Student: Which surface does this minibinder cover on its target, an Ig domain-containing protein from Morganellaceae?
Target: MMTTSFDGEYRKRDKNEDFGPLRLLKEIPKEVQAGRQPSYWVQMDFTGDDVFVLQGYMVFTSWSSQFGANEMATYSGELKVSDADTVDWLIEEVPVRSVSVNPSSLSVSVRKTDSFSVNVTPANATNKNYTVVSDKTSVATVSKVGHVVTVKGVAEGTANITVTTSDGNKTARCAVTVAA
Starting binder: QRLDRLRAFLVPSPFPDEDFLFFLLPLPNGQFVPMGIMSPDSRNTEEARRRMREAMRAMRGPFDELEERLRQ

The two are predicted to dock like this:
Amino acid sequence: MMTTSFDGEYRKRDKNEDFGPLRLLKEIPKEVQAGRQPSYWVQMDFTGDDVFVLQGYMVFTSWSSQFGANEMATYSGELKVSDADTVDWLIEEVPVRSVSVNPSSLSVSVRKTDSFSVNVTPANATNKNYTVVSDKTSVATVSKVGHVVTVKGVAEGTANITVTTSDGNKTARCAVTVAA
Amino acid sequence: QRLDRLRAFLVPSPFPDEDFLFFLLPLPNGQFVPMGIMSPDSRNTEEARRRMREAMRAMRGPFDELEERLRQ
């Protein structure tokens, strides 16, 4: 069972309206007086990048404060898992934010190939898979290996190659001109 | 079972954040653990999880800034 104990200092600018240590000082006794456990949804990020986190309801088993003359006002808190069924150790998925292609336009001759690279942001996105489609396969066809898309010219004309991520359906396009 | 108490540094949000409280907890090994606590909500667990994830991601910058300051 995980228990986390910590100490901190009240700030001079803390406000009762803001959810913070001063509000907790008021709310925790109020919950106890009402016969309820002072339970809060908590996340702790153990890798510092929102990838390996603990989430769930935890209860304050203690909240105390010290107010002394000529001393900084301080608080001490202790959190314990309130219901194991609500607590998950998560490897959080990092969602795709955007996708881009480089270059964003190509000129290729009939029967020749050229390529562009696909970049998914952020670099640590969990699922970087994507699909690639030519809107005119009679003009240009495509294939991919890893982050590289190869474009083959089929006939004179223009085509757009659209990259679509599996996560979030983010899109980017490469404009292709095929010349004889 | 008595454990050393962790120091908790309050991390202010650059946005009005009436629903969340953020701490940065230094571990003895020199790592830092961002922690978010959400004001009580009668909504379902899935909504709480989603809101917390979004809030913690938005706090990436402030957490990073405080970590850098504390390492000095």

Tutor: Mostly exposed strands. The binder's first strand and following loop meet target S5 to D7, its third strand pairs with target W41 to D45, and its helix lies across target W41 and Q43. All structures and outcomes here are predictions, with none measured at the bench.

Student: What does S39D+M56Y do to the binder?

Tutor: Predicted binding is reduced, and no reliable pose emerges. In the starting design, loop residue S39 rests on target F19 and hydrogen-bonds to target R23, while M56 in the helix lies against target Q43. Either the added charge or the bulky ring could be responsible.

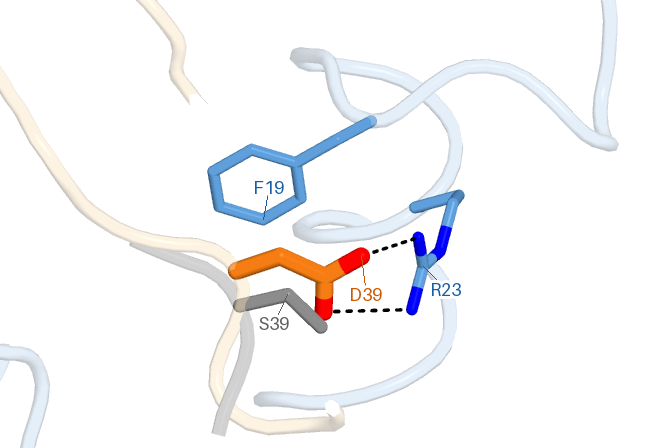
S39D beside target F19 and R23, with the old side chain gray, the new one orange and target residues blue. Dashes in these pictures mark polar contacts in a single prediction; the text follows the consensus of the predictions, so the two can differ.

Student: And R49N+M56I, both in the helix?

Tutor: Predicted affinity falls. Asparagine hydrogen-bonds to target W41 and Q43, but gives up arginine's salt bridge to target D88 and its packing on Q55 and L90. Isoleucine only grazes target Q43 and D45. Lost reach at either position may matter.

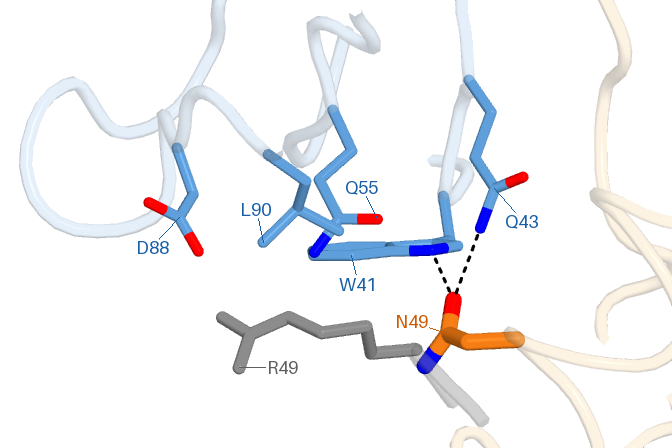
R49N with target W41, Q43, Q55, D88 and L90.

Student: What about R5L, in the first strand?

Tutor: Predicted binding is essentially unchanged. The salt bridge to target D7 goes and leucine hardly meets target S5, but binder L3 gains a backbone hydrogen bond to that serine, perhaps compensating. The starting design remains the running best.

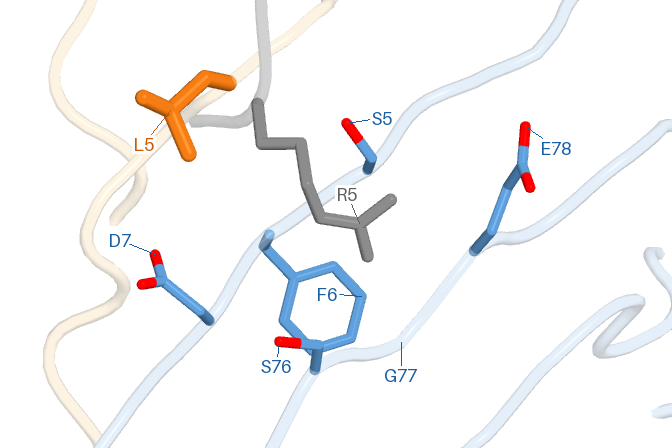
R5L near target S5, F6 and D7.

Student: How does E18I+I37F fare?

Tutor: Predicted affinity falls sharply, leaving no trustworthy pose. Binder E18 has little contact to lose, whereas I37, in the third strand, nestles against target F19, Y40 and V42. A phenyl ring may be too large there, though the pair doesn't isolate that.

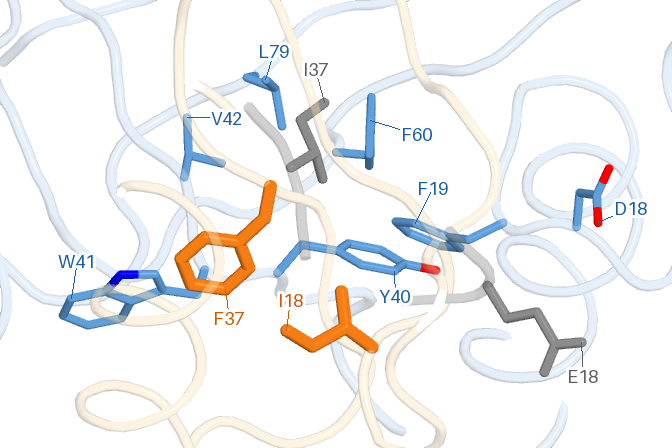
I37F and E18I laid onto the earlier design's pose, with target D18, F19, Y40 and V42.

Student: What happens with E18Y+P34R?

Tutor: Predicted binding is improved, making this the running best. In the second strand, tyrosine packs on target D18, which glutamate only brushes, possibly with charge repulsion. In the third, arginine keeps proline's backbone hydrogen bond to target D45 but loses its packing on D45 and G48. Removing proline may suit the strand, but neither substitution can be credited separately.

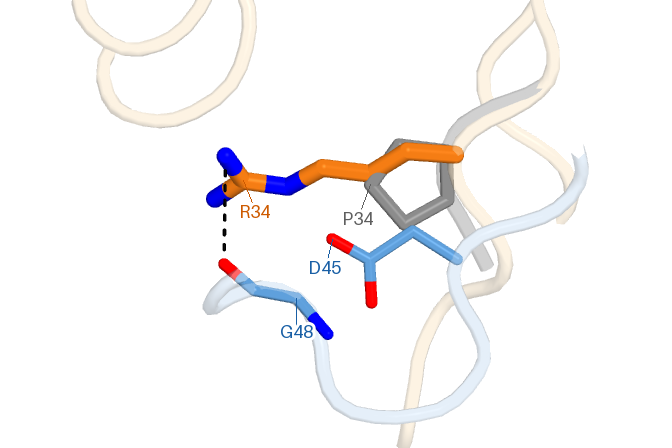
P34R beside target D45 and G48.

Student: What does L21I do on that background?

Tutor: Predicted affinity holds steady. This second-strand residue still touches target F19 and G20, and trades target P21 for L24. Either hydrophobic shape seems acceptable, and leucine stays.

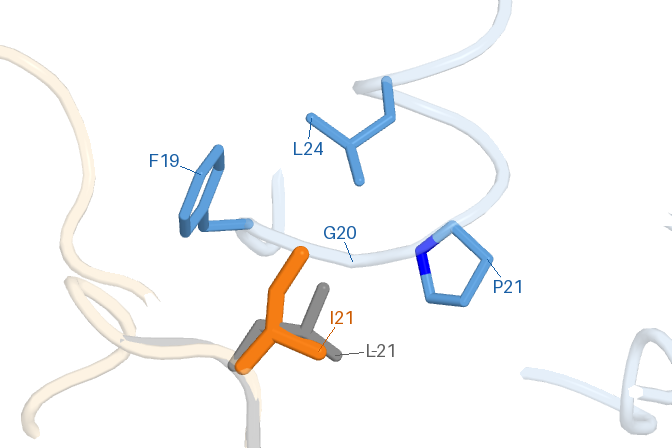
L21I with target F19, G20, P21 and L24.

Student: And L10I+R53V?

Tutor: There is no real change in predicted binding, so neither is kept. Isoleucine preserves the loop's packing on target R11 and P21. Valine, in the helix, loses the salt bridge to target E92, which suggests that bridge is dispensable.

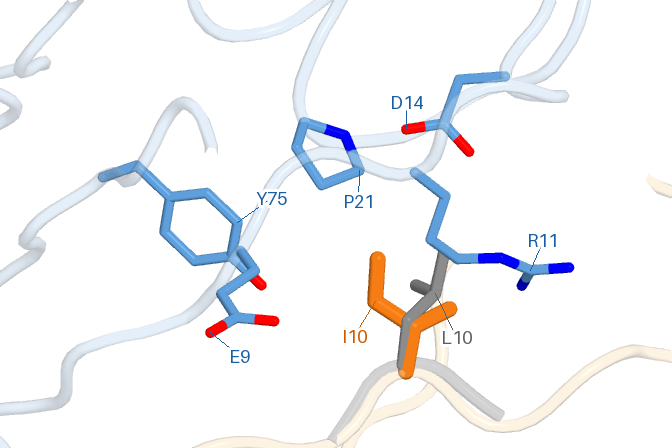
L10I among target residues including R11 and P21.

Student: What does R5L do with E18Y+P34R present?

Tutor: Predicted affinity rises, and the variant becomes the running best. Arginine's salt bridge to target D7 gives way to backbone pairing with target S5, while binder L3 pairs with target T3 and S5 and packs on T4. Leucine probably favors a longer strand pairing. Since the same substitution is neutral in the starting design, its value seems to depend on the background.

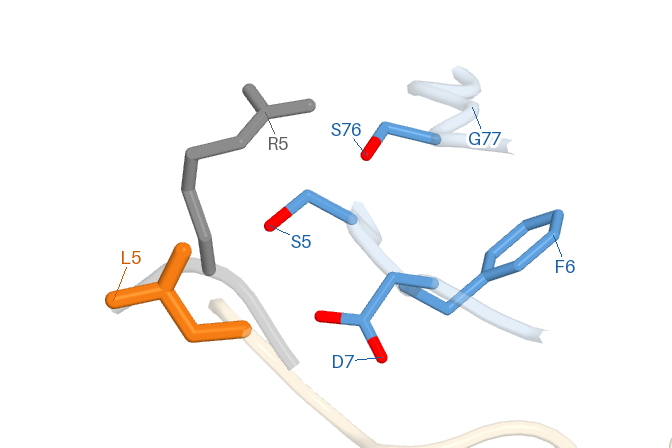
R5L alongside target S5, F6 and D7.

Student: What about Q1L, at the binder's tip?

Tutor: Predicted binding stays about level. Leucine keeps the backbone bond to target T3, adds pairing with target M1, and packs on target M2, F46 and W89. However, binder L3 loses target M2, and binder F32 loses its bond to target T47. The changes may cancel, and glutamine stays.

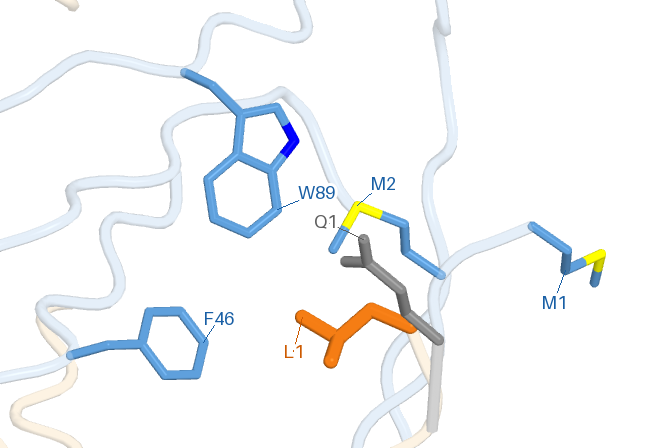
Q1L with target M1, M2, F46 and W89.

Student: How about D19M+F32N?

Tutor: The pair raises predicted affinity and joins the running best. In the second strand, aspartate scarcely reaches target F19, whereas methionine spreads over target F19, G20, P21 and L24, a largely nonpolar patch that should suit it. In the third, asparagine pairs backbone to backbone with target T47 and packs against it, where phenylalanine makes just a backbone hydrogen bond. Both may contribute.

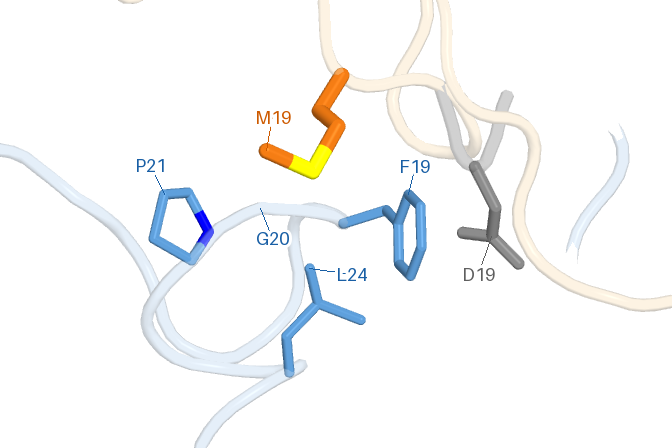
D19M with target F19, G20, P21 and L24, the old binder laid onto the new pose.

Student: And R53D?

Tutor: Predicted binding is reduced. In the running best, arginine lies on target L90, while aspartate merely skims target Q43, and first-strand contacts also rearrange. Valine is tolerated earlier with little contact, so lost packing is an incomplete explanation. Aspartate's poor fit in helices, or its charge near target D88 and E92, may matter.

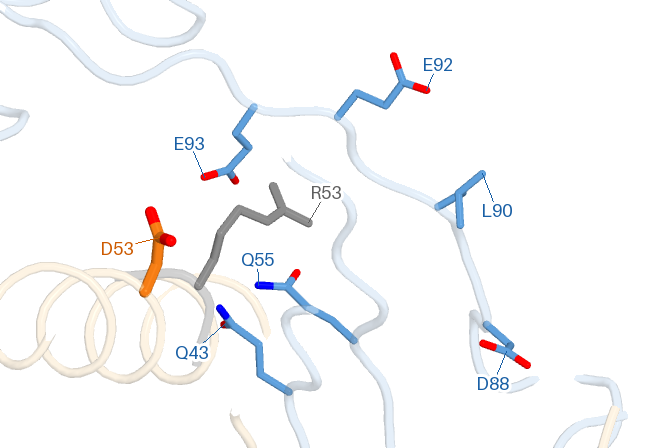
R53D with target Q43, Q55, D88, L90 and E92.

Student: What does I37T do?

Tutor: Predicted affinity falls steeply. Threonine is also branched, but smaller and polar, and the packing on target F19, Y40 and V42 all but vanishes. The pose shifts, and binder L5 and R7 lose their backbone bonds to target D7. This lone substitution suggests that I37 is a hydrophobic anchor for the whole interface.

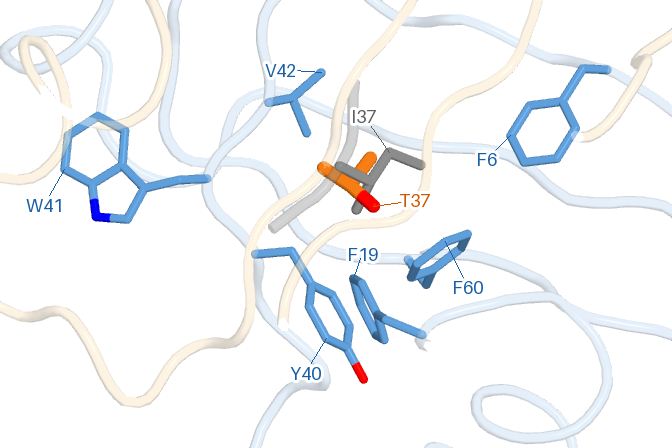
I37T among target F6, F19, Y40, W41, V42 and F60.

Student: And Y18T?

Tutor: Predicted binding hardly moves. In the running best, tyrosine makes only glancing contact with target F19, as does threonine. The ring appears unnecessary in this background, though it is retained.

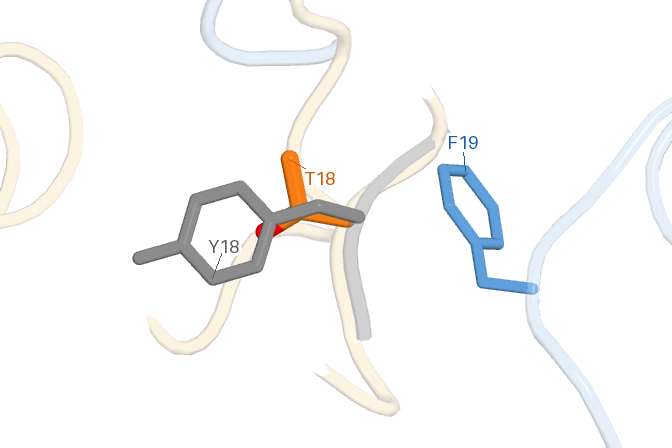
Y18T next to target F19.

Student: What about T45S, in the helix?

Tutor: Predicted affinity is about the same. Serine still sits on target W41 but loses threonine's contact with target T86, so the methyl group seems to add little. Threonine stays.

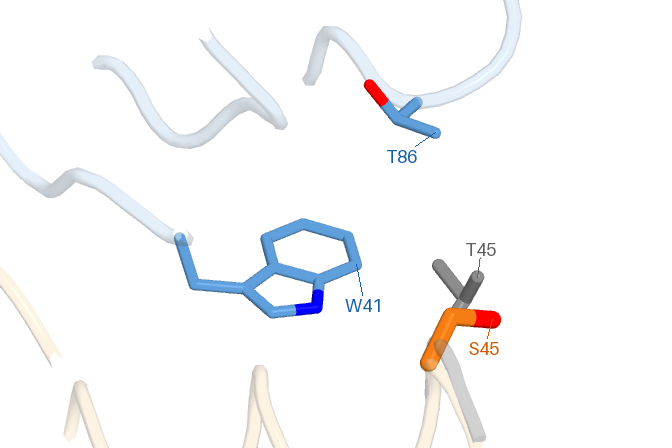
T45S with target W41 and T86.

Student: How does L5R+S39P turn out?

Tutor: Predicted affinity drops. Arginine regains the salt bridge to target D7 but loses leucine's packing on target T4 and F6, and binder Q1 unpairs from target M1 and T3. Proline still touches target F19 but has no hydroxyl to bond with target R23. The result agrees with leucine's earlier advantage, though the proline may share the cost.

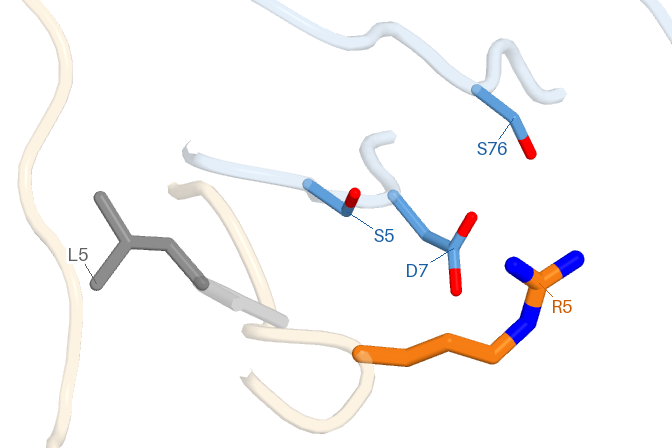
L5R with target S5, D7 and S76, the old binder laid onto the new pose.

Student: And R7K+M38Q?

Tutor: Predicted binding is much as before, and neither is adopted. In the loop, lysine forms a salt bridge with target E9 in place of arginine's backbone bonds to target D7, which binder L6 now pairs with. In the third strand, glutamine keeps methionine's backbone bond and packing with target W41, so a long polar side chain apparently serves too.

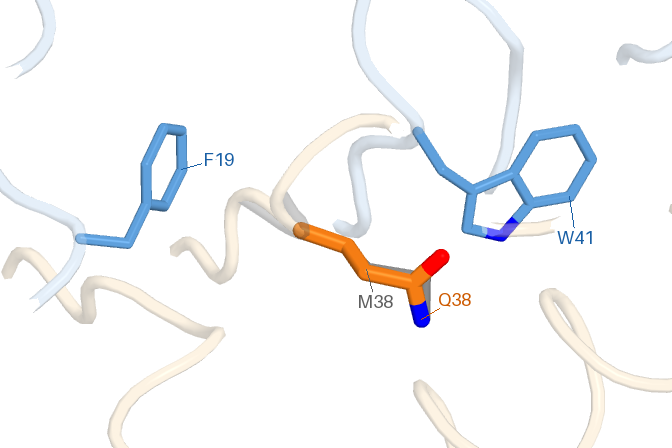
M38Q with target F19 and W41.

Student: What does R2S+M52F do?

Tutor: It leaves predicted affinity roughly where it is. Binder position 2 hardly engages the target with either residue. In the helix, phenylalanine covers target W41, V42 and Q43 just as methionine does, suggesting room for a ring but no reward. The running best stands.

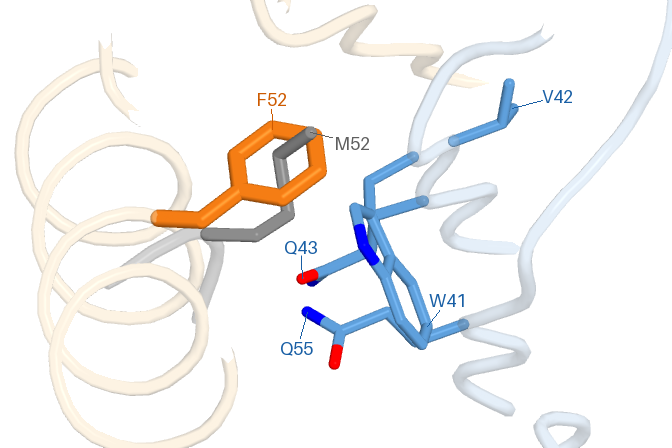
M52F with target W41, V42, Q43 and Q55.

Student: What about R53E+M56V?

Tutor: Predicted binding shows no clear change. Glutamate keeps the packing on target L90 and hydrogen-bonds to target Q55, while valine retains target Q43 but loses D45. Negative charge alone therefore seems unlikely to explain R53D, as glutamate reaches farther and suits a helix better.

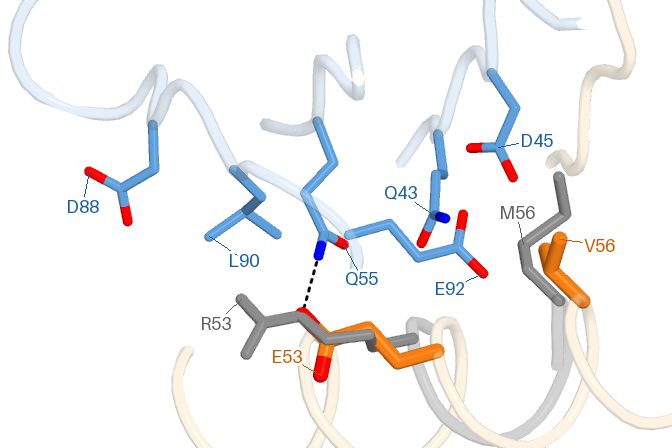
R53E and M56V with target Q43, D45, Q55 and L90.

Student: Which design is best overall?

Tutor: The one carrying R5L+E18Y+D19M+F32N+P34R. Its predicted binding is greatly improved over the start, and its interface is modelled with confidence.
Final binder: QRLDLLRAFLVPSPFPDYMFLFFLLPLPNGQNVRMGIMSPDSRNTEEARRRMREAMRAMRGPFDELEERLRQ

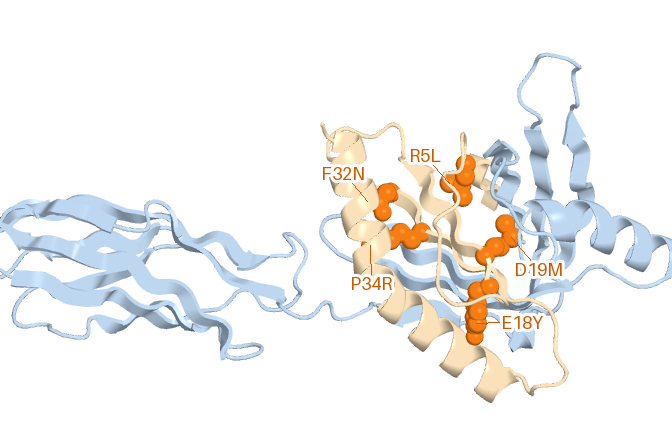
The final complex, with the target pale blue, the binder pale orange and side chains that differ from the start as orange spheres.

Student: So what does this target want from a binder?

Tutor: The predictions favor backbone pairing along two stretches: the binder's first strand and following loop with target M1 to D7, and its third strand with target W41 to T47. Leucine at binder position 5 appears to support the former. The clearest side-chain preference is isoleucine at 37, against target F19, Y40 and V42. Methionine at 19 covers the neighboring nonpolar patch, though its predicted gain is shared with N32, as that of R34 is with Y18.

The helix lays a sizable hydrophobic residue at 52 over target W41. Keeping binder R49 for target D88, and binder S39 for target R23, looks prudent, although each is replaced only alongside another substitution. Binder positions 1, 2, 7, 10, 18, 21, 38 and 45 tolerate some variation. The predictions argue against threonine at 37, aspartate at 53 and, less certainly, an aromatic ring at 37.